# Editing a nanobody against retinol binding protein 1

An isoleucine on a helix of retinol binding protein 1 is the hub of this site, with three side chains of the starting nanobody (VHH) resting against it. All structures and outcomes here come from computer modelling, and none is measured experimentally.

Target sequence: MPADFNGYWKMLSNYNFEEYLKALDVNVAVRKIANMLKPDKDIIQTGDHMIIKTLSTFKNYIMEFDIGKEFEEDLSGVDDRKCMTSVTWDGDKLLCVQKGEKEGRGWTQWIEGDEMHLVRSWSRV

Starting nanobody: QVQLVESGGGLVQAGGSLRLSCAASGYISDIFVMGWYRQAPGKERELVAGILSSGSPTYYADSVKGRFTISRDNAKNTVYLQMNSLKPEDTAVYYCAAHRFSRNGPGYWGQGTQVTVSS

Backbone model:
Amino acid sequence: MPADFNGYWKMLSNYNFEEYLKALDVNVAVRKIANMLKPDKDIIQTGDHMIIKTLSTFKNYIMEFDIGKEFEEDLSGVDDRKCMTSVTWDGDKLLCVQKGEKEGRGWTQWIEGDEMHLVRSWSRV
Amino acid sequence: QVQLVESGGGLVQAGGSLRLSCAASGYISDIFVMGWYRQAPGKERELVAGILSSGSPTYYADSVKGRFTISRDNAKNTVYLQMNSLKPEDTAVYYCAAHRFSRNGPGYWGQGTQVTVSS
């Protein structure tokens, strides 16, 4: 286990999230309100099995997967798309690739001290 | 499946107030945000205010912040826009809209209600 993500994580800051949602064709009213939400994450990690719960006042999103195994991810709670998603270790970071309609979609997640960092990626047009 | 009916528009002098109502019927729990948009002649439709289906948070365009208040009565499935300190620049057709989360496209829209602010 290269890094231990177990625990309850509260959002401290959020950058470029509205721009990310715009790149996913999300409507302006939805983007503005979604950007004001500060969802928490509750992560359960047992060996290579992970449950990542994103908890908000509107809806919860739950990812459950084995690291290294591709799965179908339903992103109806984000941009109404489905992806074939895989999460792997890149050193002590989690690297997520979300294969579907939008190229270059994914995220990287890692820990520095008592802070967890998440960077979302997408192809620029 | 969702029908939106606006009311409360009209003619008002600058500095006055109006309260717009948007009654939703057939409302489904999948609606994420309700909002008010406006469109002045020759202008693009712009978002004025939005509200999460649960009642908060709320969003306001800079041009109306501090003057307009969006609110929701969940028992009546009705969203309100209280418009205070109205200016001639606020003259437009105001549209109520409801959007599912992440839905690309127009969502559900009312017919619009005219607000005219005279100087």

Residues are numbered sequentially along each chain, without an antibody numbering scheme. Binder F32 and V33 in CDR1 and L52 in CDR2 surround that isoleucine, target I33. From CDR3, binder H99 meets target N27 and V30, while binder F101 reaches the target loop at G77 and V78. Each variant edits the binder and is compared with the working design, the best so far.

## 1. S54→T + G105→D

S54→T + G105→D is computed to be favorable and becomes the working design. In CDR2, the threonine grazes target T57, where serine had no stable contact. Position 105 in CDR3 makes no lasting contact either way. Elsewhere, binder F101 extends to target L21 and V26, and binder R103 gains a hydrogen bond to the target's D80 backbone. The benefit may be indirect, and neither edit can be credited alone.

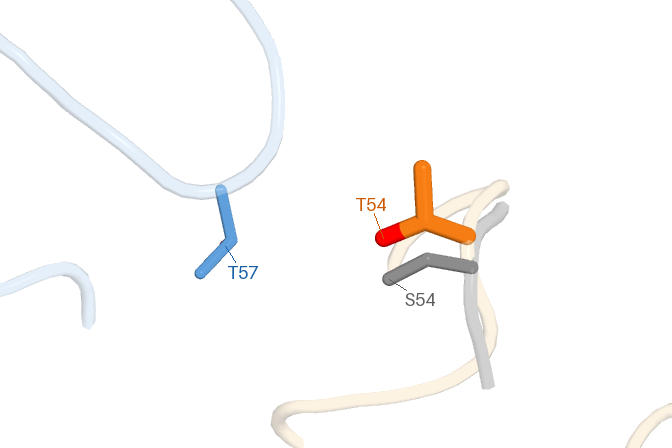
S54→T near target T57, with the old side chain gray, the new one orange and target residues blue. The close-ups each come from a single predicted structure, whose polar contacts are dashed; only those that persist from model to model count as bonds in the text.

## 2. P57→A + H99→D

P57→A + H99→D is computed to be unfavorable. The CDR2 proline lies against target M36 and L37, whereas alanine only brushes target I33. In CDR3, aspartate hydrogen-bonds to target N27 but gives up histidine's packing against N27 and V30. Both smaller residues cover less of the target, a plausible cause of the decline.

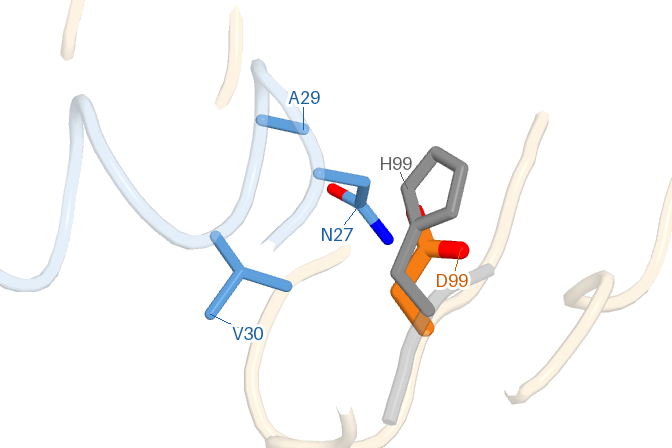
H99→D beside target N27, A29 and V30.

## 3. I51→K + F101→Y

I51→K + F101→Y is computed to be neutral and is not retained. Either residue at CDR2 position 51 just skims target I33. Tyrosine keeps most of phenylalanine's contacts but loses target L21. Binder L52 and T54 gain contacts around target T57 and F58, while binder R103 loses a hydrogen bond to the target's D79 backbone, so gains and losses may cancel.

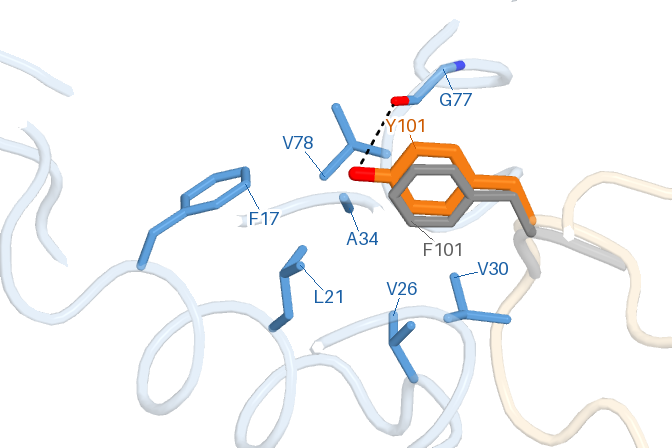
F101→Y among target F17, L21, V26, V30, A34, G77 and V78.

## 4. T58→I + Y59→I

For T58→I + Y59→I, both in CDR2, the computed effect is unfavorable. Position 58 remains marginal to the interface. Isoleucine at 59 keeps tyrosine's contacts with target K32 and M36 and adds I33, but binder V33 separates from target A29 and V30. That loss of central hydrophobic packing may outweigh the gains.

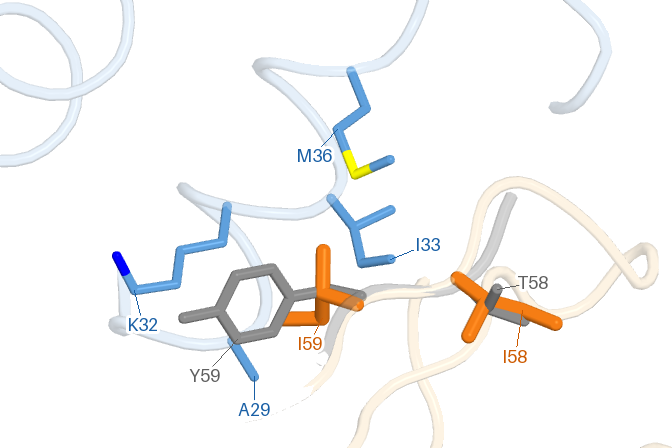
Y59→I and T58→I near target A29, K32, I33 and M36.

## 5. R103→H

R103→H is computed to be favorable and is carried forward. The CDR3 arginine hydrogen-bonds to the target backbone at D79 and D80, but places its positive charge near target R81. Histidine gives up those side-chain bonds while keeping the backbone-to-backbone bond with D79 and the packing against D79 and R81. Binder P57 also gains contact with target I33. Because histidine is mostly uncharged, relief of repulsion is a likely explanation.

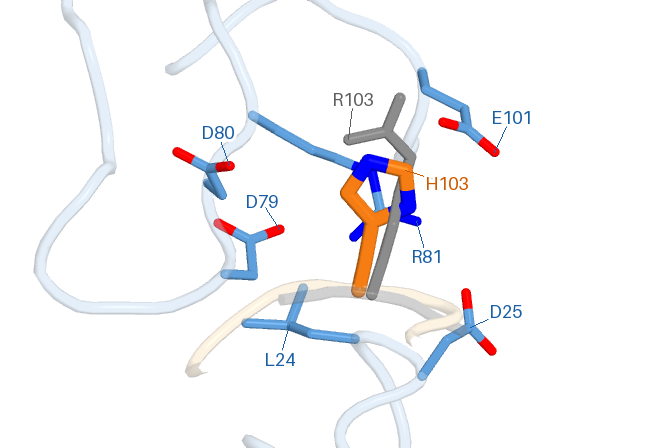
R103→H with target L24, D25, D79, D80, R81 and E101.

## 6. N104→Y

The single edit N104→Y is computed to be unfavorable. The CDR3 asparagine rests on target D25, and their backbones share a hydrogen bond. Tyrosine holds no stable contact, and binder P57 loses target I33. The bulky ring probably cannot settle where the backbone bond requires it.

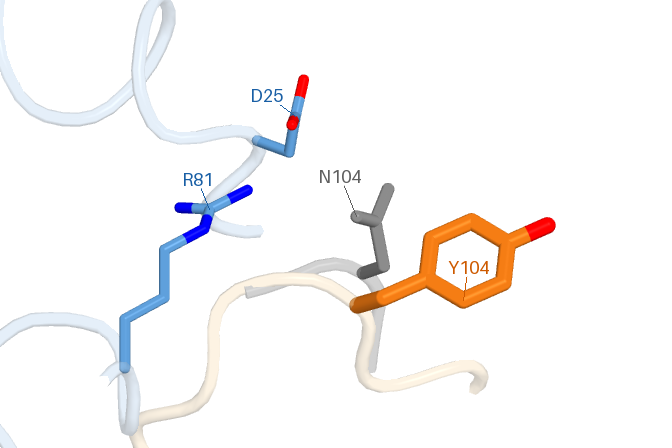
N104→Y near target D25 and R81.

## 7. Y59→F + S102→K

Y59→F + S102→K makes no appreciable computed difference and is set aside. Phenylalanine at 59 retains target K32 but loses M36, and binder V33 loses target V30. In CDR3, lysine lies against target D80 as serine does, forming no salt bridge despite their opposite charges.

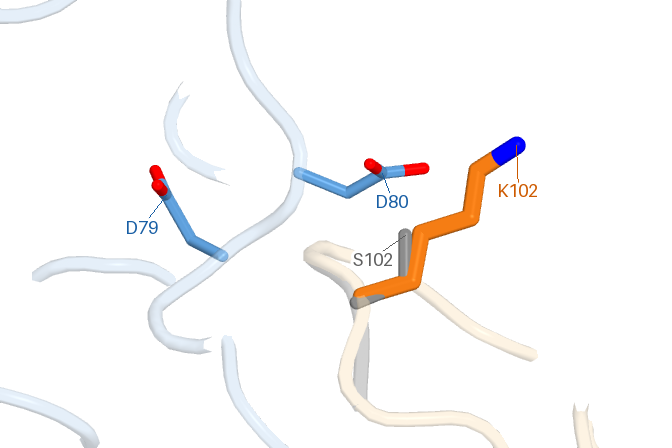
S102→K beside target D79 and D80.

## 8. F32→Y + T58→F

F32→Y + T58→F is computed to be strongly unfavorable, and the complex can no longer be modelled reliably. In the working design, binder F32 nestles among target V30, I33, A34, L37 and F58, while binder T58 only skirts the helix. A hydroxyl in that nonpolar patch could be costly, as could a large ring at 58, but the causes cannot be separated.

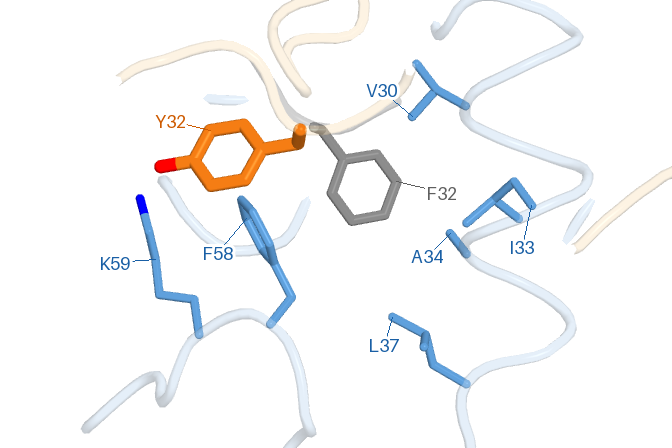
F32→Y, overlaid on the earlier design's pose, among target V30, I33, A34, L37, F58 and K59.

## 9. F101→M + S102→A

Together, F101→M + S102→A are computed to be favorable, giving a new working design. Methionine keeps target V30, G77 and V78 but relinquishes L21, V26 and A34. Alanine trades serine's packing on target D80 for glancing contacts with D25, V26 and V78 through D80. These lighter contacts do not explain the gain, although a flexible methionine beside a small alanine may let CDR3 seat more comfortably.

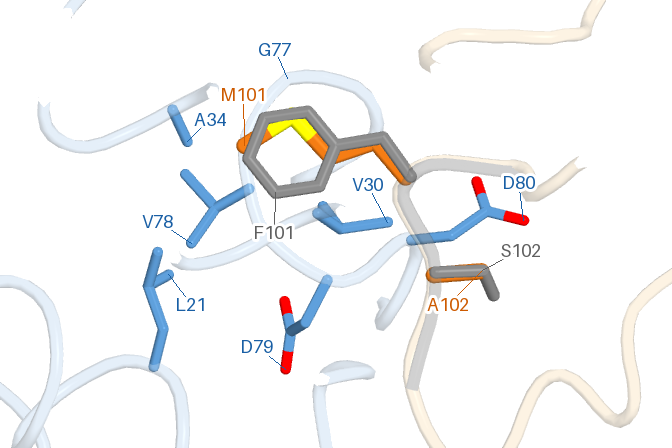
F101→M and S102→A with target L21, V30, A34, G77, V78, D79 and D80.

## 10. M101→F + A102→G

The computed effect of M101→F + A102→G is strongly unfavorable. Phenylalanine touches the same target residues as methionine, and glycine adds a backbone hydrogen bond with target D80. However, binder R100 loses its salt bridge to D80, and binder H103 and N104 lose packing on target D79 and D25, respectively. Since earlier working designs accommodate F101, glycine's flexibility is the likelier culprit, though it is not tested alone.

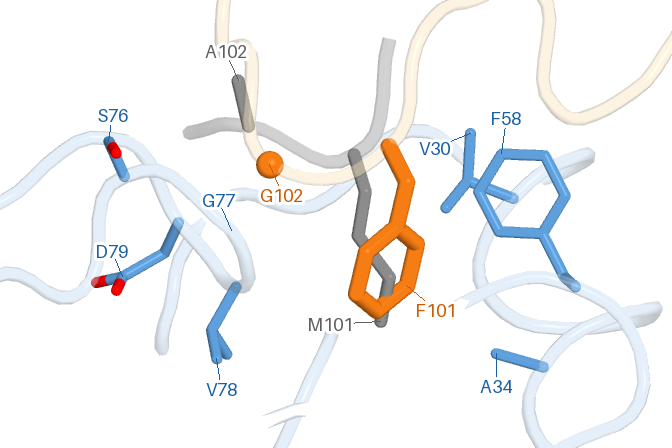
M101→F and A102→G with target V30, A34, F58, S76, G77, V78 and D79.

## 11. G50→T + S53→G

G50→T + S53→G, in CDR2, is computed to be neutral, so the working design stands. Threonine packs against target A29 and I33, where glycine hardly reaches I33, while position 53 loses its faint contact with target F58. A salt bridge also appears between binder D30 and target K59, without net benefit.

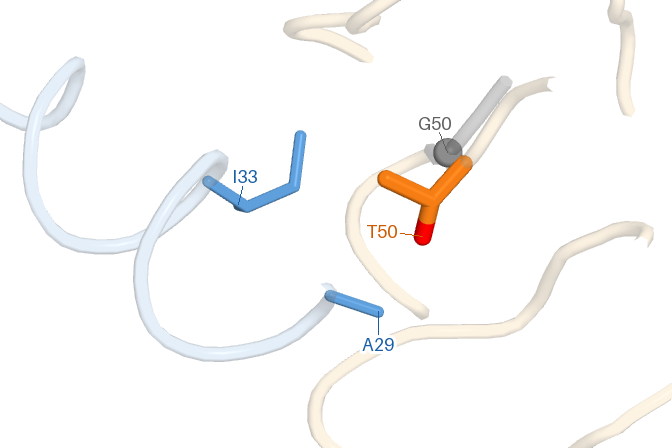
G50→T against target A29 and I33.

## 12. P57→M + H103→R

P57→M + H103→R is computed to be unfavorable. Methionine keeps proline's contacts with target M36 and L37 but loses I33. Arginine regains a hydrogen bond to the target's D80 backbone and again brings positive charge close to target R81. This agrees with the repulsion inferred in variant 5, although losing the rigid proline may also contribute.

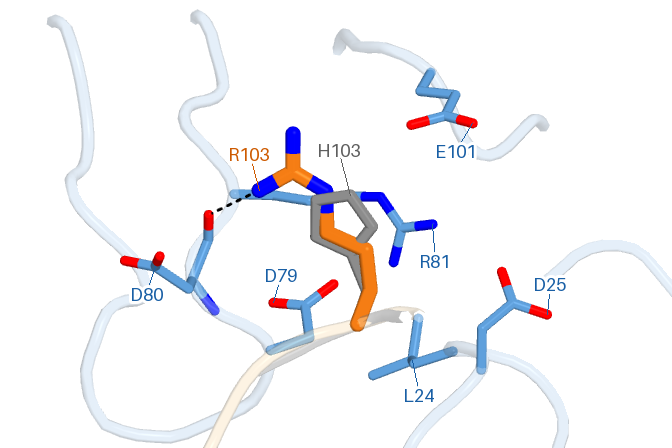
H103→R with target L24, D25, D79, D80, R81 and E101.

## 13. T58→Y + Y59→D

T58→Y + Y59→D is computed to be strongly unfavorable, leaving no dependable model of the complex. The edits remove the ring that lies against target K32 and replace a threonine that only grazes target I33 and M36. Variant 8 also places an aromatic residue at 58, suggesting that bulk there disturbs CDR2, but each case includes a second edit.

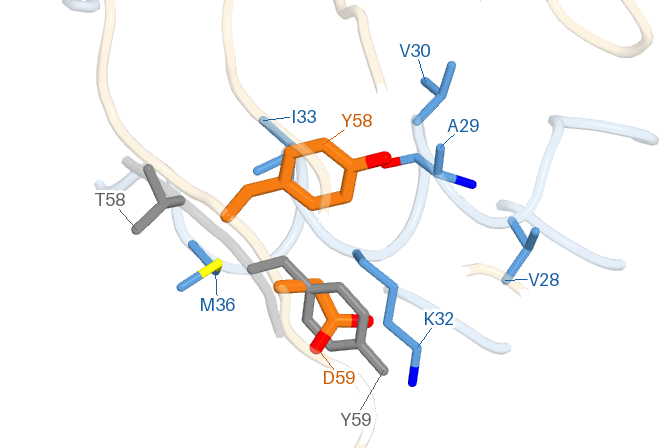
T58→Y and Y59→D, overlaid on the earlier design's pose, near target V28, A29, V30, K32, I33 and M36.

## 14. N104→D

N104→D is computed to be neutral and is not adopted. Aspartate preserves asparagine's backbone hydrogen bond and packing with target D25, despite their like charges. Read alongside variant 6, this suggests that size and backbone placement matter more here than charge.

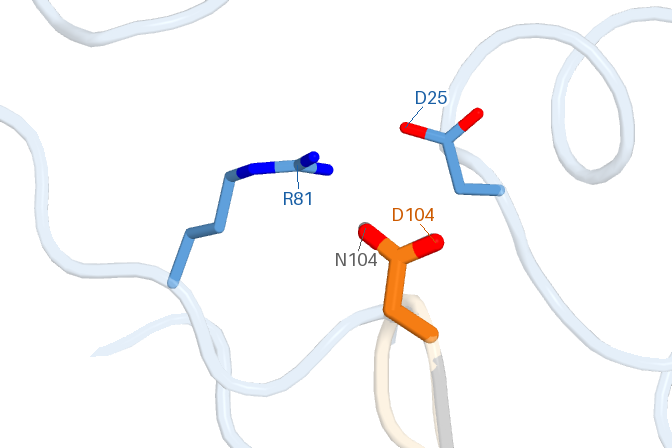
N104→D near target D25 and R81.

## 15. A102→G + H103→R

The pair A102→G + H103→R is computed to be strongly unfavorable. Glycine replaces alanine's light contacts with a backbone hydrogen bond to target V78. Arginine forms a salt bridge with target E101, but remains near target R81 and lacks histidine's backbone bond with target D79. As in variant 10, glycine accompanies a rearrangement of CDR3 contacts, which charge repulsion may compound here.

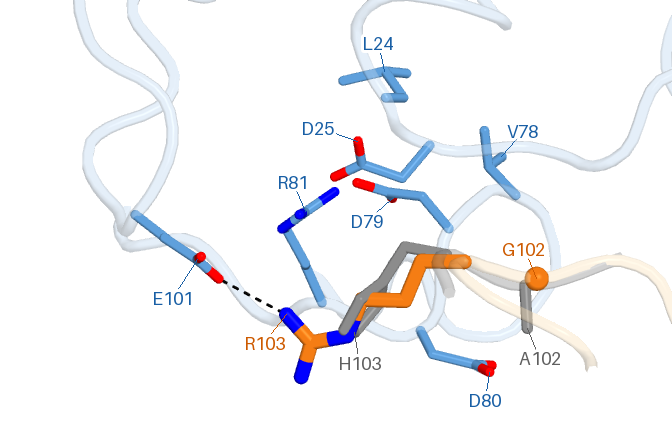
H103→R and A102→G with target L24, D25, V78, D79, D80, R81 and E101.

## 16. I31→L

I31→L has essentially no computed effect and is not kept. Both CDR1 side chains only brush target F58, consistent with a peripheral position. The salt bridge between binder D30 and target K59 reappears, again with no evident advantage.

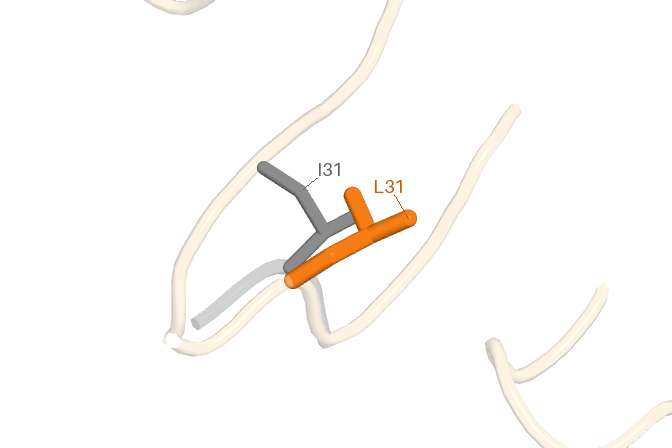
I31→L, with no target residue close enough to be drawn.

## What the target favors

The best design is variant 9, which carries S54→T + F101→M + S102→A + R103→H + G105→D. Its interface is modelled with confidence and is predicted to be far better than the starting one.

Final nanobody: QVQLVESGGGLVQAGGSLRLSCAASGYISDIFVMGWYRQAPGKERELVAGILSTGSPTYYADSVKGRFTISRDNAKNTVYLQMNSLKPEDTAVYYCAAHRMAHNDPGYWGQGTQVTVSS

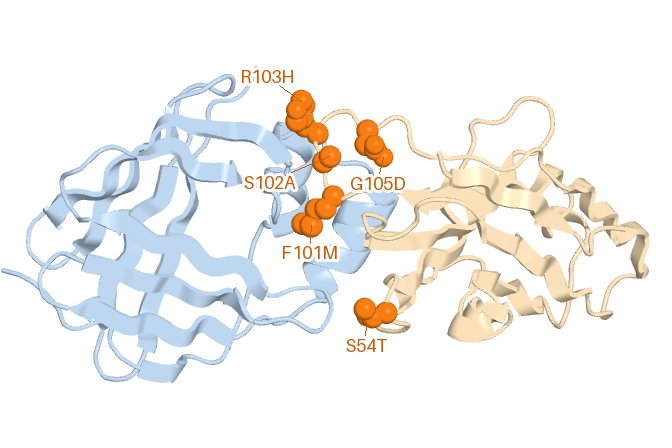
The final complex, with the target pale blue, the binder pale orange and side chains that differ from the start shown as orange spheres.

The predictions favor nonpolar cover over the target helix around V30, I33 and L37, supplied by binder F32, V33, L47, L52 and P57. At its edges, binder Y59 rests on target K32, and binder Y37 and H99 hydrogen-bond to target N27.

In CDR3, the favored arrangement pairs R100 with target D80 and sets flexible, nonpolar M101 against target V30, G77 and V78, followed by a small alanine. A largely neutral histidine at 103 and a compact asparagine or aspartate at 104 maintain backbone bonds to target D79 and D25, respectively.

The predictions disfavor arginine at binder 103 and tyrosine at 104. Paired edits also caution against glycine at 102, aromatic residues at 58, a hydroxyl on F32 and replacing P57. Added hydrogen bonds or salt bridges do not reliably help, particularly when existing packing or backbone bonds are lost.